# A strand-built minibinder against a zebra finch TOG domain

Target, TOG domain-containing protein from Taeniopygia guttata: MSLADSVEEMDMLQKLYHLLQAKGFQTRLEGVALLPELCKSSPQLISKNIVQIFYYFVLRICDSHKKVRQKALDVLAEIIGLLDDAMNPVMIRLVEGIAKNLSSSDPGVHAAAVRALEESVAHLDPCLHGAWWVRSCASLPAELVEWVYARSPEVVQRYALPVLWSFLDNKALPVRSANIRTVATKLALALYEAMGNKLKKCAASKQDVLQEDDQVLSWTPPDLTS

Starting design, a 91-residue minibinder: MTVQVTITVDGKENIFEITVDGKNSEVKPILINSTPEIHPNYDKTDDEWDVEITVDGKEVNVTVDDKKGTVEVGVSSDDITVEPKILSSSN

Co-folded model of the target and the binder:
């Protein structure tokens, strides 16, 4: 990369950051609208700087102005699809912003938050689900769990329940030292509100699997006969 | 239409009076305990005023529609308290 190319890239990022931090909401809308265009024209620039870019972009997902929030959520849904794996460093960071807007009384903001959540769940790397669900429970667990369960109960059963079981079995790493018991309680309550008696059924199946593991340890291979 | 807006951040109150008359607006500080930034913006599409106020890095939006006599408040985080009070309306 030449020195001139490095200066041009710096100028593009400075323009984006300036627009995203502007005091007028119409100028912040311009900044939000610029991001998907840069994702298309300069994807390597975006992926190299994705953590810094999303430091500012998340502020617009939580903007004080509902038009900026709605546009930011629409853009988020678009760029998740465009960037796919390049989004991995920031996917967990987005959870609070999306969850906050799911409870919005503004129908446009709510619908945009739903679309952003759908894209997030569809593109979430399997290895990030644990941390994603822990962060979801720390934010607004009841609404987010209920929404995902209503549309994709398999996602909740496959990814959220193992997080709960890990906390209950004391096998989970203490990631948020002061909040571990609080997170587990919030997750259990949100799952109970979404699943009802199905949660008790899953808990009973978990107990049965543990018992059968003990029985498997005692079996013997059958004799070979010719 | 005149709206008094009380913005509380970290227990410090800042109070503003926003007067809107069609395509004109005025923001008058009443009590200042911080260094606020104030940016009134006319929204031509919705024919209303969006008064953006930043206090200690916290962003507040006050939308005033003097035709409908309505006020809507948005905040950037949950640790901001905003209390609007309509003092007069032309409706």
């Amino acid at each position: 990369m030449s020195l001139a190319d490095s200066v041009e890239e710096m100028d593009m990022l400075q323009k984006l950051y300036h627009l995203l931090q502007a005091k007028g909401f119409q100028t912040r809308l311009e900044g939000v609208a610029l991001l998907p265009e840069l994702c298309k024209s300069s994807p390597q620039l975006i992926s190299k700087n994705i953590v810094q870019i999303f430091y500012y972009f998340v502020l617009r997902i939580c903007d004080s102005h509902k038009k900026v929030r709605q546009k930011a959520l629409d853009v988020l849904a678009e760029i998740i699809g465009l960037l796919d794996d390049a989004m991995n460093p920031v996917m967990i960071r987005l959870v609070e912003g999306i969850a906050k807007n799911l409870s919005s009384s503004d129908p446009g903001v709510h619908a945009a938050a739903v679309r952003a959540l759908e894209e997030s769940v569809a593109h979430l790397d399997p290895c990030l689900h644990g941390a994603w669900w822990v962060r979801s429970c720390a934010s607004l667990p009841a609404e987010l769990v209920e929404w995902v369960y209503a549309r994709s109960p398999e996602v909740v059963q496959r990814y959220a329940l193992p997080v709960l079981w890990s906390f209950l079995d004391n096998k989970a790493l203490p990631v948020r030292s002061a909040n571990i018991r609080t997170v587990a309680t919030k997750l259990a309550l949100a799952l109970y509100e979404a699943m009802g008696n199905k949660l008790k059924k899953c808990a009973a199946s978990k107990q049965d699997v543990l018992q059968e593991d003990d029985q498997v340890l005692s079996w013997t291979p059958p004799d070979l006969t010719s | 239409m005149t709206v008094q807006v009380t913005i509380t951040v970290d227990g410090k109150e800042n109070i503003f009076e926003i007067t809107v008359d069609g395509k004109n607006s005025e923001v008058k500080p009443i009590l200042i305990n911080s260094t606020p930034e104030i940016h009134p913006n006319y929204d031509k599409t919705d024919d209303e005023w969006d008064v953006e106020i930043t206090v200690d890095g916290k962003e507040v939006n006050v939308t005033v529609d003097d035709k409908k006599g309505t006020v809507e408040v948005g905040v950037s985080s949950d640790d901001i308290t905003v209390e609007p009070k309509i003092l007069s309306s032309s409706n």

The target site is a run of helix ends and loops, and much of it is basic. Lys23 and Gly24 sit in a loop that leads into a helix carrying Phe25, Gln26 and Arg28. Next to them lie Arg60 and Cys62, the loop of Asp63, Ser64 and His65, and then Lys66 and Lys67. Lys100 and the acidic Asp106 lie at the edge.

The starting design meets this surface with strands 4 to 7 and the loops between them. On strand 4, Glu37 pairs with the target's Lys23, His39 rests on the same lysine, Asn41 and Asp43 lie against Phe25, and Asp43 also pairs with Lys67, as does Asp46 in the following loop. On strand 5, Asp50 meets Phe25 and His65, and Glu52 pairs with Arg28. Glu59 and Asn61 on strand 6 face Arg60, Ser64 and His65, while Glu72 on strand 7 pairs with Lys66.

Everything here, structures and binding outcomes alike, is computed rather than measured, and should be read as prediction, not experimental fact. "The working design" means the best design so far, against which each mutant is compared.

## 1. E37D, T45E and D65N

Problem: In the starting design, Glu37 on strand 4 forms a salt bridge with the target's Lys23. Thr45, in the loop after that strand, and Asp65, on strand 6, have no steady contact with the target. Do E37D, T45E and D65N together improve binding, or are they a liability?

Solution: They are predicted to improve it, and all three mutations enter the working design. Asp37 keeps the salt bridge and now also lies against Lys23. Glu45 gains a salt bridge with the target's Lys67, while Asn65 still touches nothing steadily. A new acid facing a lysine plausibly helps, though this mutant alone cannot divide the credit.

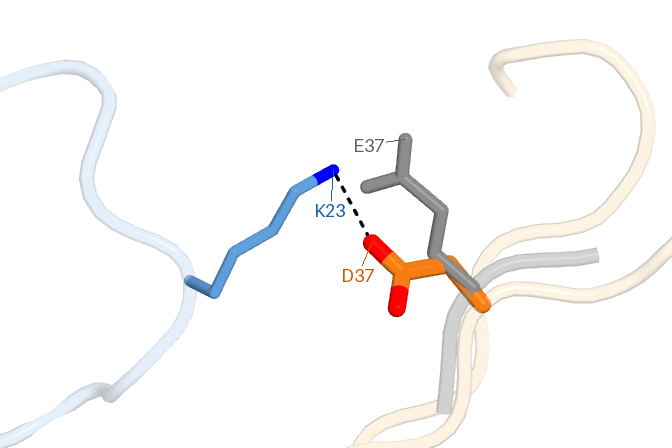
Close-up of E37D beside the target's Lys23, with the old side chain in gray, the new one in orange and the target in blue. Each close-up shows one of several predicted models, with close polar atoms joined by dashes; the text follows the consensus of the predictions, so the two can differ.

## 2. D37R

Problem: Asp37 now packs against the target's Lys23 and pairs with its charge. D37R puts a long, basic side chain there. Does it bring about stronger binding than that of the working design?

Solution: No, binding is predicted to weaken, and Asp37 stays. Arg37 sits near Lys23 with the same positive charge, so repulsion probably replaces attraction. The disturbance also reaches strand 5, where the binder's Glu52 loses its packing on the target's Gly24 and Phe25.

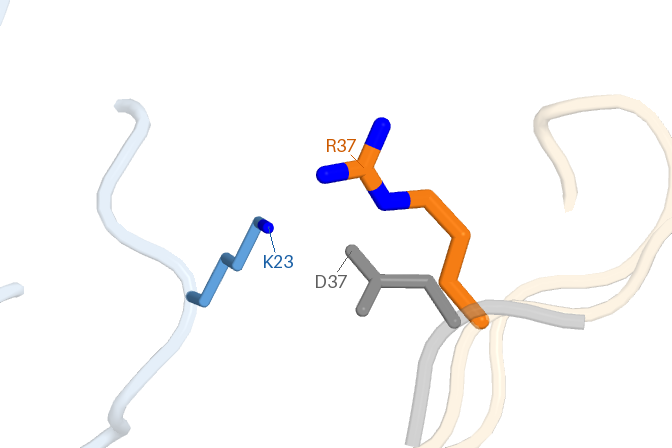
Close-up of D37R, with the target's Lys23.

## 3. D37W, D46F and S76Y

Problem: I'm planning to introduce D37W, D46F and S76Y. Asp37 holds the target's Lys23, Asp46 forms a salt bridge with Lys67, and Ser76, in the loop after strand 7, only brushes Cys62, Ser64 and Lys100. What happens to binding?

Solution: Binding is predicted to decrease sharply, and the working design is unchanged. The model finds no dependable placement for this mutant on the target, so there are no new contacts to read. Two acids that face lysines give way to bulky aromatics, which may well cost charge pairing, but the share of each mutation is unknown.

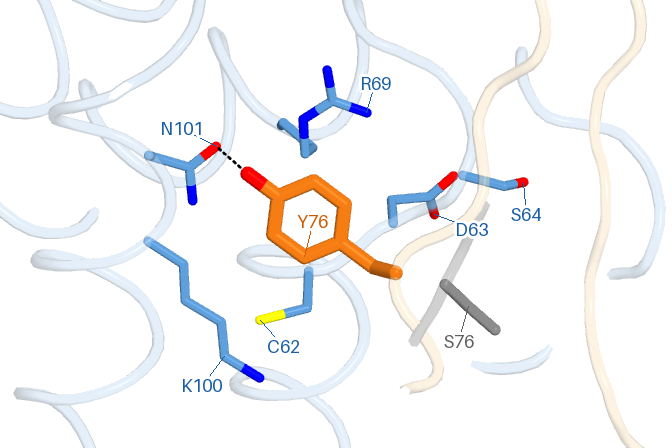
Close-up of S76Y, with the target's Cys62, Asp63, Ser64, Arg69, Lys100 and Asn101.

## 4. D50S, E59R and E72K

Problem: Asp50 on strand 5 packs on the target's Phe25 and His65 and hydrogen-bonds to His65. Glu59 on strand 6 pairs with Arg60 but has the like-charged Asp63 nearby. Glu72 on strand 7 packs on and pairs with Lys66, with Asp106 close by. Relative to the working design, is the D50S, E59R, E72K mutant a tighter or a looser binder of the target?

Solution: Much looser, by prediction, so none of the three is kept. Its position on the target cannot be trusted, and the fate of each contact stays open. Two of the changes set a basic side chain where an acid had met a basic target residue, so charge repulsion is a reasonable suspect.

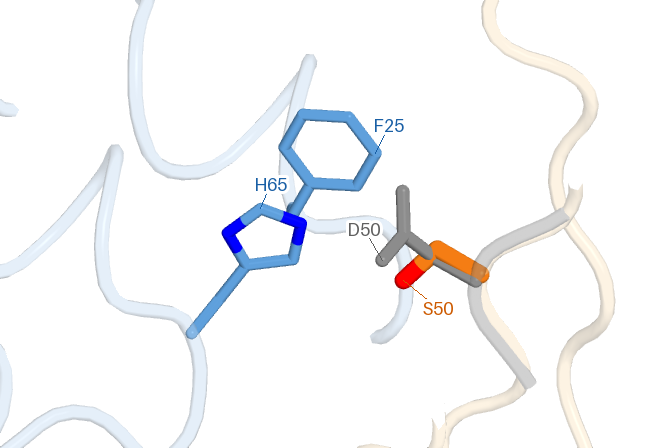
Close-up of D50S, with the mutant laid onto the earlier design's pose and the target's Phe25 and His65 shown.

## 5. E45K

Problem: Glu45, in the loop after strand 4, forms a salt bridge with the target's Lys67. E45K reverses its charge. Is binding to the target tightened or loosened?

Solution: Loosened, according to the model, and Glu45 remains. Lys45 makes no steady contact with the target. The simplest inference is that a lysine cannot pair with Lys67, which carries the same charge.

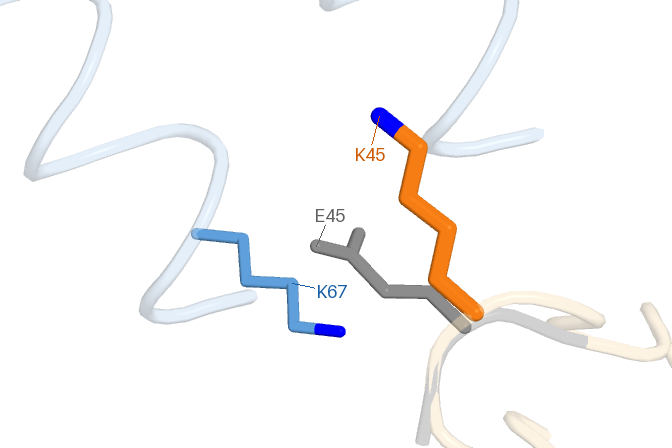
Close-up of E45K, with the target's Lys67.

## 6. D37A, Y42F and D50H

Problem: Asp37 packs on and pairs with the target's Lys23. Tyr42, also on strand 4, grazes Gln26. Asp50 touches Phe25 and His65, with a hydrogen bond to the latter. Do D37A, Y42F and D50H improve binding, or are they a liability?

Solution: They are predicted to be a severe liability, and the working design stands. The mutant has no trustworthy docked arrangement, so no contact can be followed. Removing two acids from a largely basic site is a plausible cause, but the mutations are not separated.

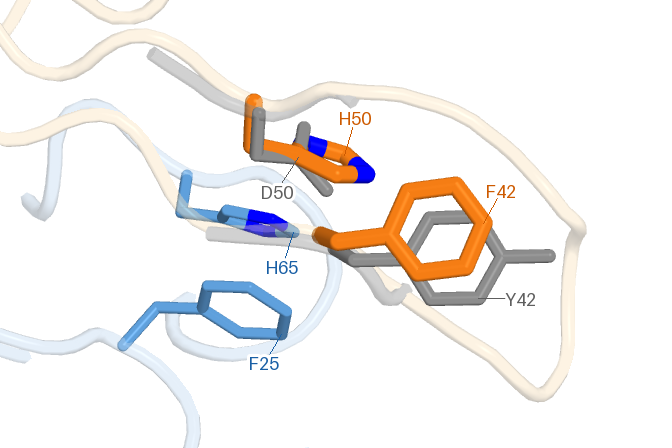
Close-up of D50H and Y42F, with the target's Phe25 and His65.

## 7. D37E

Problem: D37E restores the starting design's residue at this position, while the other mutations of the working design stay. Asp37 packs on the target's Lys23 and forms a salt bridge with it. Does the longer acid bring about stronger binding than that of the working design?

Solution: No; predicted binding roughly matches the reference, and Asp37 is retained. Glu37 keeps the salt bridge but not the packing. Either acid seems to satisfy Lys23, which suggests that E37D was not the main source of the first mutant's gain.

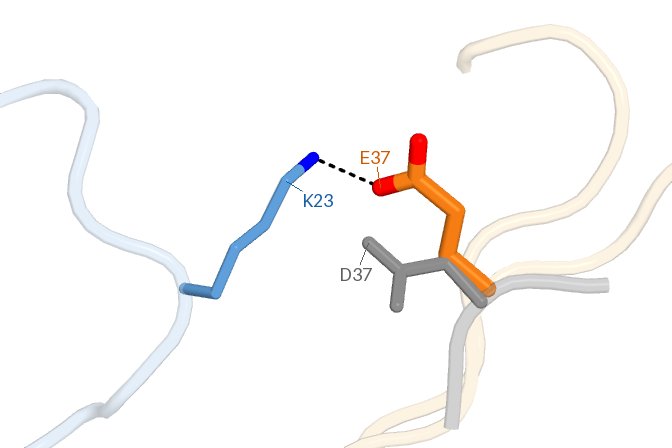
Close-up of D37E, with the target's Lys23.

## 8. E59L, E72I and V75N

Problem: I'm planning to introduce E59L, E72I and V75N. Glu59 pairs with the target's Arg60 near Asp63, Glu72 packs on and pairs with Lys66 near Asp106, and Val75, on strand 7, skims Cys62, Asp63 and Ser64. What happens to binding?

Solution: Binding is predicted to drop heavily, and nothing is carried forward. The model offers no reliable placement to inspect. Leucine and isoleucine cannot form the salt bridges that the two glutamates made, which may contribute, but the mutant does not show which mutation matters most.

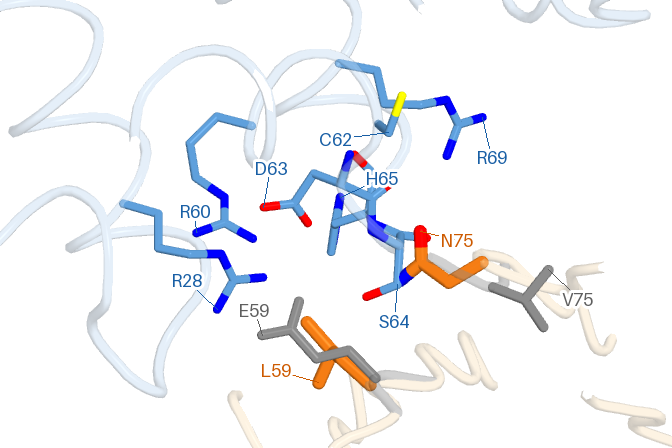
Close-up of E59L and V75N, with the mutant laid onto the earlier design's pose and the target's Arg28, Arg60, Cys62, Asp63, Ser64, His65 and Arg69 shown.

## 9. D43R, E59A and N61V

Problem: Asp43 on strand 4 packs on the target's Phe25 and pairs with Lys67. On strand 6, Glu59 pairs with Arg60, and Asn61 packs on Ser64 and His65. Relative to the working design, is the D43R, E59A, N61V mutant a tighter or a looser binder?

Solution: Far looser, the model predicts, and the working design keeps its residues. No firm binding arrangement emerges, so the new side chains cannot be assigned contacts. Arg43 would bring positive charge towards Lys67, a likely but unproven part of the loss.

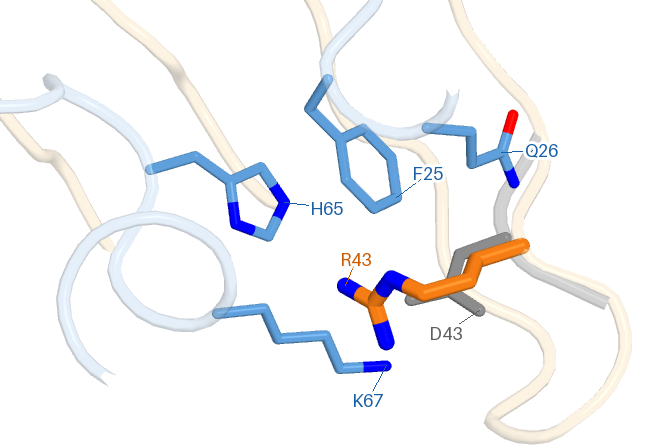
Close-up of D43R, with the mutant laid onto the earlier design's pose and the target's Phe25, Gln26, His65 and Lys67 shown.

## 10. D37S, N41L and D43S

Problem: All three residues lie on strand 4. Asp37 packs on and pairs with the target's Lys23, Asn41 packs on Phe25, and Asp43 packs on Phe25 while pairing with Lys67. With D37S, N41L and D43S, is binding tightened or loosened?

Solution: Seemingly neither; the prediction is about level, and the working design is not replaced. Ser37 hydrogen-bonds to Lys23, and Leu41 packs on both Gly24 and Phe25. Ser43 has no steady contact, and the binder's Glu45 loses its salt bridge with Lys67, yet Glu52 gains a hydrogen bond to the backbone of Gly24. Gains and losses may roughly cancel.

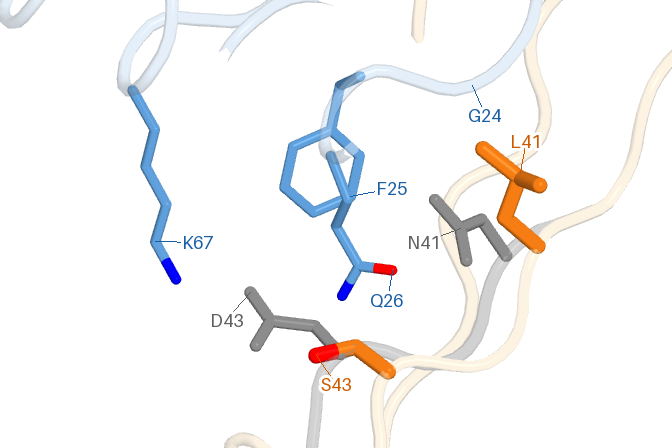
Close-up of N41L and D43S, with the target's Gly24, Phe25, Gln26 and Lys67.

## 11. V75H

Problem: Val75, on strand 7, makes only glancing contact with the target's Cys62, Asp63 and Ser64. Does V75H improve binding, or is it a liability?

Solution: It is predicted to be a liability, so Val75 stays. His75 merely grazes Ser64. Nearby, the binder's Ser76 gains packing on Cys62 and a hydrogen bond to its backbone, while Glu72 no longer packs on Lys66. These mixed changes do not clearly explain the loss, though the larger side chain may disturb its neighbors.

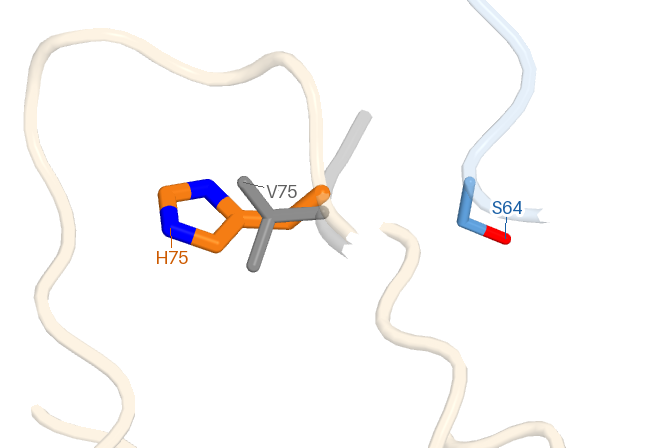
Close-up of V75H, with the target's Ser64.

## 12. D46A, D50E and E52D

Problem: Asp46 pairs with the target's Lys67. Asp50 packs on Phe25 and His65 and hydrogen-bonds to His65. Glu52 packs on Gly24 and Phe25, hydrogen-bonds to the backbone of Phe25 and pairs with Arg28. Do D46A, D50E and E52D bring about stronger binding than that of the working design?

Solution: No, binding is predicted to weaken greatly, and all three original residues remain. The mutant's placement is too uncertain to read contacts from. Two of the mutations keep the charge and change only side-chain length, so fit may matter here as well as charge, but the mutations cannot be told apart.

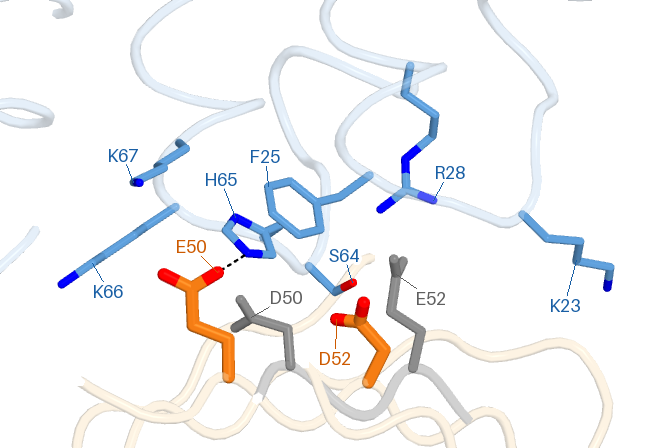
Close-up of E52D and D50E, with the target's Lys23, Phe25, Arg28, Ser64, His65, Lys66 and Lys67.

## 13. D37Y, H39S and N41Q

Problem: I'm planning to introduce D37Y, H39S and N41Q on strand 4. Asp37 packs on and pairs with the target's Lys23, His39 packs on the same lysine, and Asn41 packs on Phe25. What happens to binding?

Solution: Binding is predicted to decrease, and the working design is unchanged. Tyr37 still packs on Lys23 but has no salt bridge, and Ser39 loses contact altogether. Gln41 packs on Gly24 and Phe25 and hydrogen-bonds to the backbone of Phe25. The weaker hold on Lys23 probably outweighs what Gln41 adds.

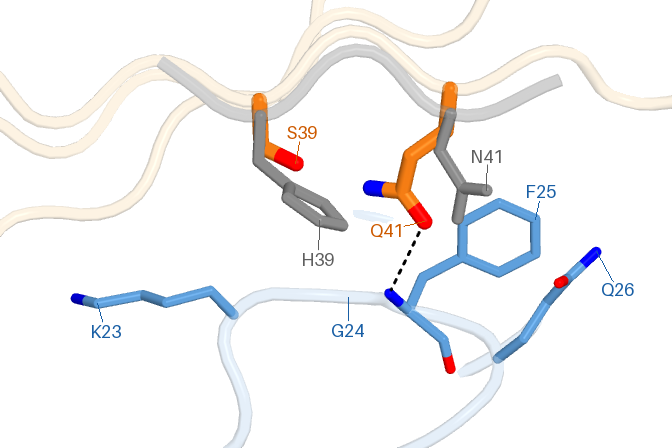
Close-up of N41Q and H39S, with the target's Lys23, Gly24, Phe25 and Gln26.

## 14. N41E

Problem: Asn41, on strand 4, packs on the target's Phe25. N41E makes the side chain longer and acidic. Relative to the working design, is this mutant a tighter or a looser binder of the target?

Solution: Tighter, by prediction, and Glu41 joins the working design. It packs on Gly24, Phe25 and Gln26, and hydrogen-bonds to Gln26 and to the backbone of Phe25. The binder's Tyr42 adds a hydrogen bond from its own backbone to Gln26. Glu52 loses its packing on Phe25 but gains a hydrogen bond to the backbone of Gly24. The longer polar side chain probably helps by reaching more of the target.

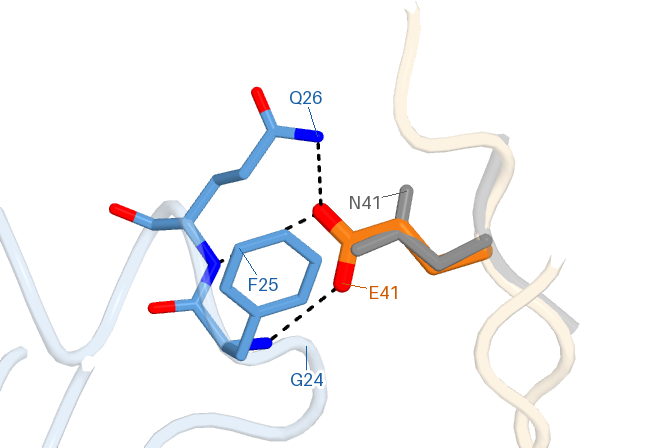
Close-up of N41E, with the target's Gly24, Phe25 and Gln26.

## 15. E52D

Problem: In the updated working design, Glu52 on strand 5 packs on the target's Gly24, hydrogen-bonds to the backbones of Gly24 and Phe25, and pairs with Arg28. With E52D alone, is binding tightened or loosened?

Solution: Loosened, the model suggests, and Glu52 stays. Asp52 keeps the salt bridge with Arg28 but loses the packing and both hydrogen bonds, even as the binder's His39 comes to rest on Gly24. The charge is the same, so the shorter side chain is the likely weakness.

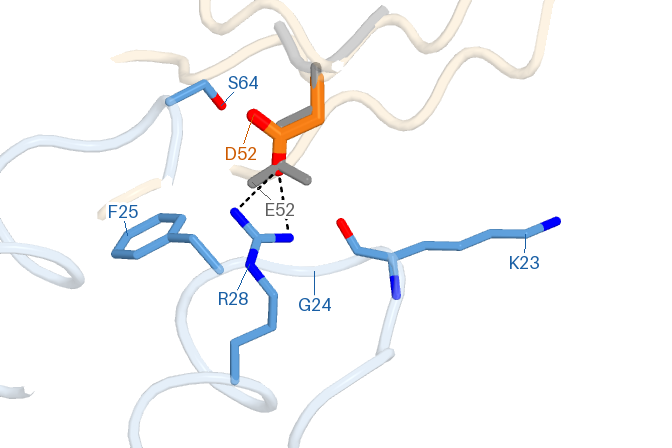
Close-up of E52D, with the target's Lys23, Gly24, Phe25, Arg28 and Ser64.

## 16. E41P, E45G and E72L

Problem: Glu41 packs on the target's Gly24, Phe25 and Gln26 and hydrogen-bonds to Gln26 and the backbone of Phe25. Glu45 pairs with Lys67, and Glu72 packs on and pairs with Lys66. Do E41P, E45G and E72L improve binding, or are they a liability?

Solution: They are predicted to be a serious liability, and the working design keeps its three glutamates. No dependable docked arrangement results. All three replacements lack charge, so lost pairing with the lysines is a fair inference, and proline may also disturb strand 4. The separate effects are unknown.

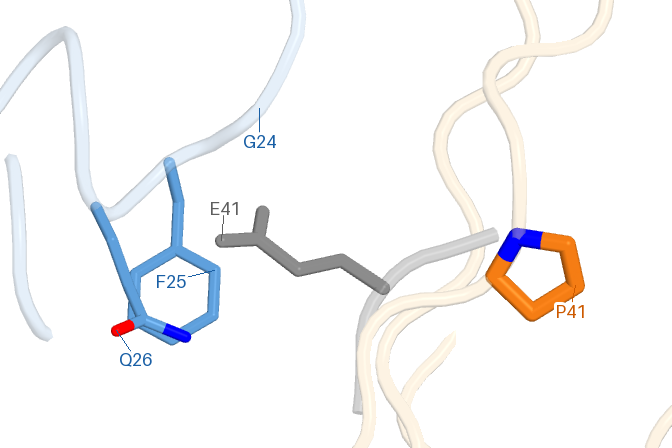
Close-up of E41P, with the mutant laid onto the earlier design's pose and the target's Gly24, Phe25 and Gln26 shown.

## 17. E59N

Problem: Glu59, on strand 6, forms a salt bridge with the target's Arg60 but sits close to Asp63, which carries the same charge. Does E59N bring about stronger binding than that of the working design?

Solution: No; predicted binding is about the same as the reference, and Glu59 remains. Asn59 only brushes Ser64. The lost attraction to Arg60 may be balanced by relief from the repulsion of Asp63.

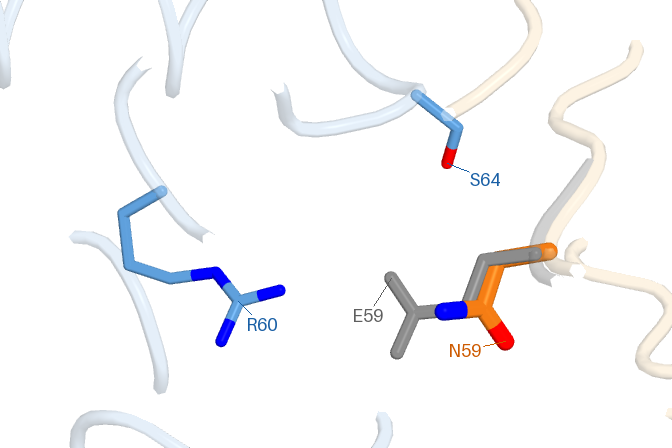
Close-up of E59N, with the target's Arg60 and Ser64.

## The final design

The best design overall is the working design that gained N41E. It differs from the start by E37D, N41E, T45E and D65N, and is predicted to bind far better than the start.

Final design: MTVQVTITVDGKENIFEITVDGKNSEVKPILINSTPDIHPEYDKEDDEWDVEITVDGKEVNVTVNDKKGTVEVGVSSDDITVEPKILSSSN

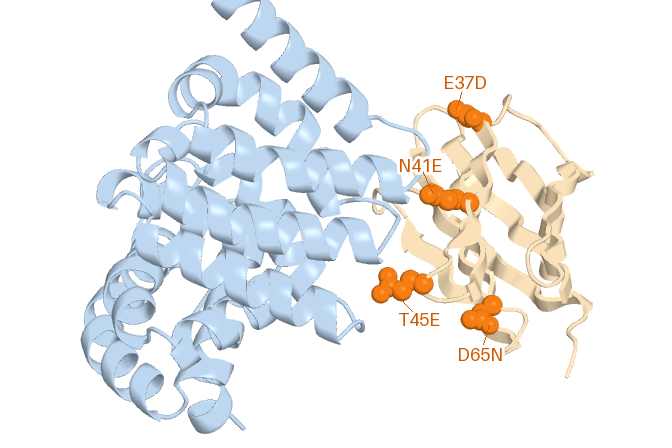
The whole final complex, with the target in pale blue, the binder in pale orange and the side chains that differ from the start as orange spheres.

## What this target wants from a binder

The predictions favor an acidic, well-fitted strand surface against this basic site. Position 37 suits a short or long acid facing the target's Lys23; arginine is disfavored there. Serine was tolerated, but only alongside other mutations.

Position 41 favors glutamate, which reaches Gly24, Phe25 and Gln26. Position 45 favors glutamate over lysine opposite Lys67. At position 52, glutamate is preferred to aspartate: keeping the charge is not enough when the side chain loses its hold on the Gly24 and Phe25 backbones.

Asp50 and Glu72 look worth keeping, as every mutant that changed either was predicted to be far worse, but always with other mutations present. The same caution covers Asp46, His39 and Asn61. Asp43 is less clear, since one combination with serine there held level. Glu59 seems replaceable by asparagine, and Val75 is better left than changed to histidine.

What to avoid, then, is positive charge facing the target's lysines, and several changes at once among the acids that hold this site.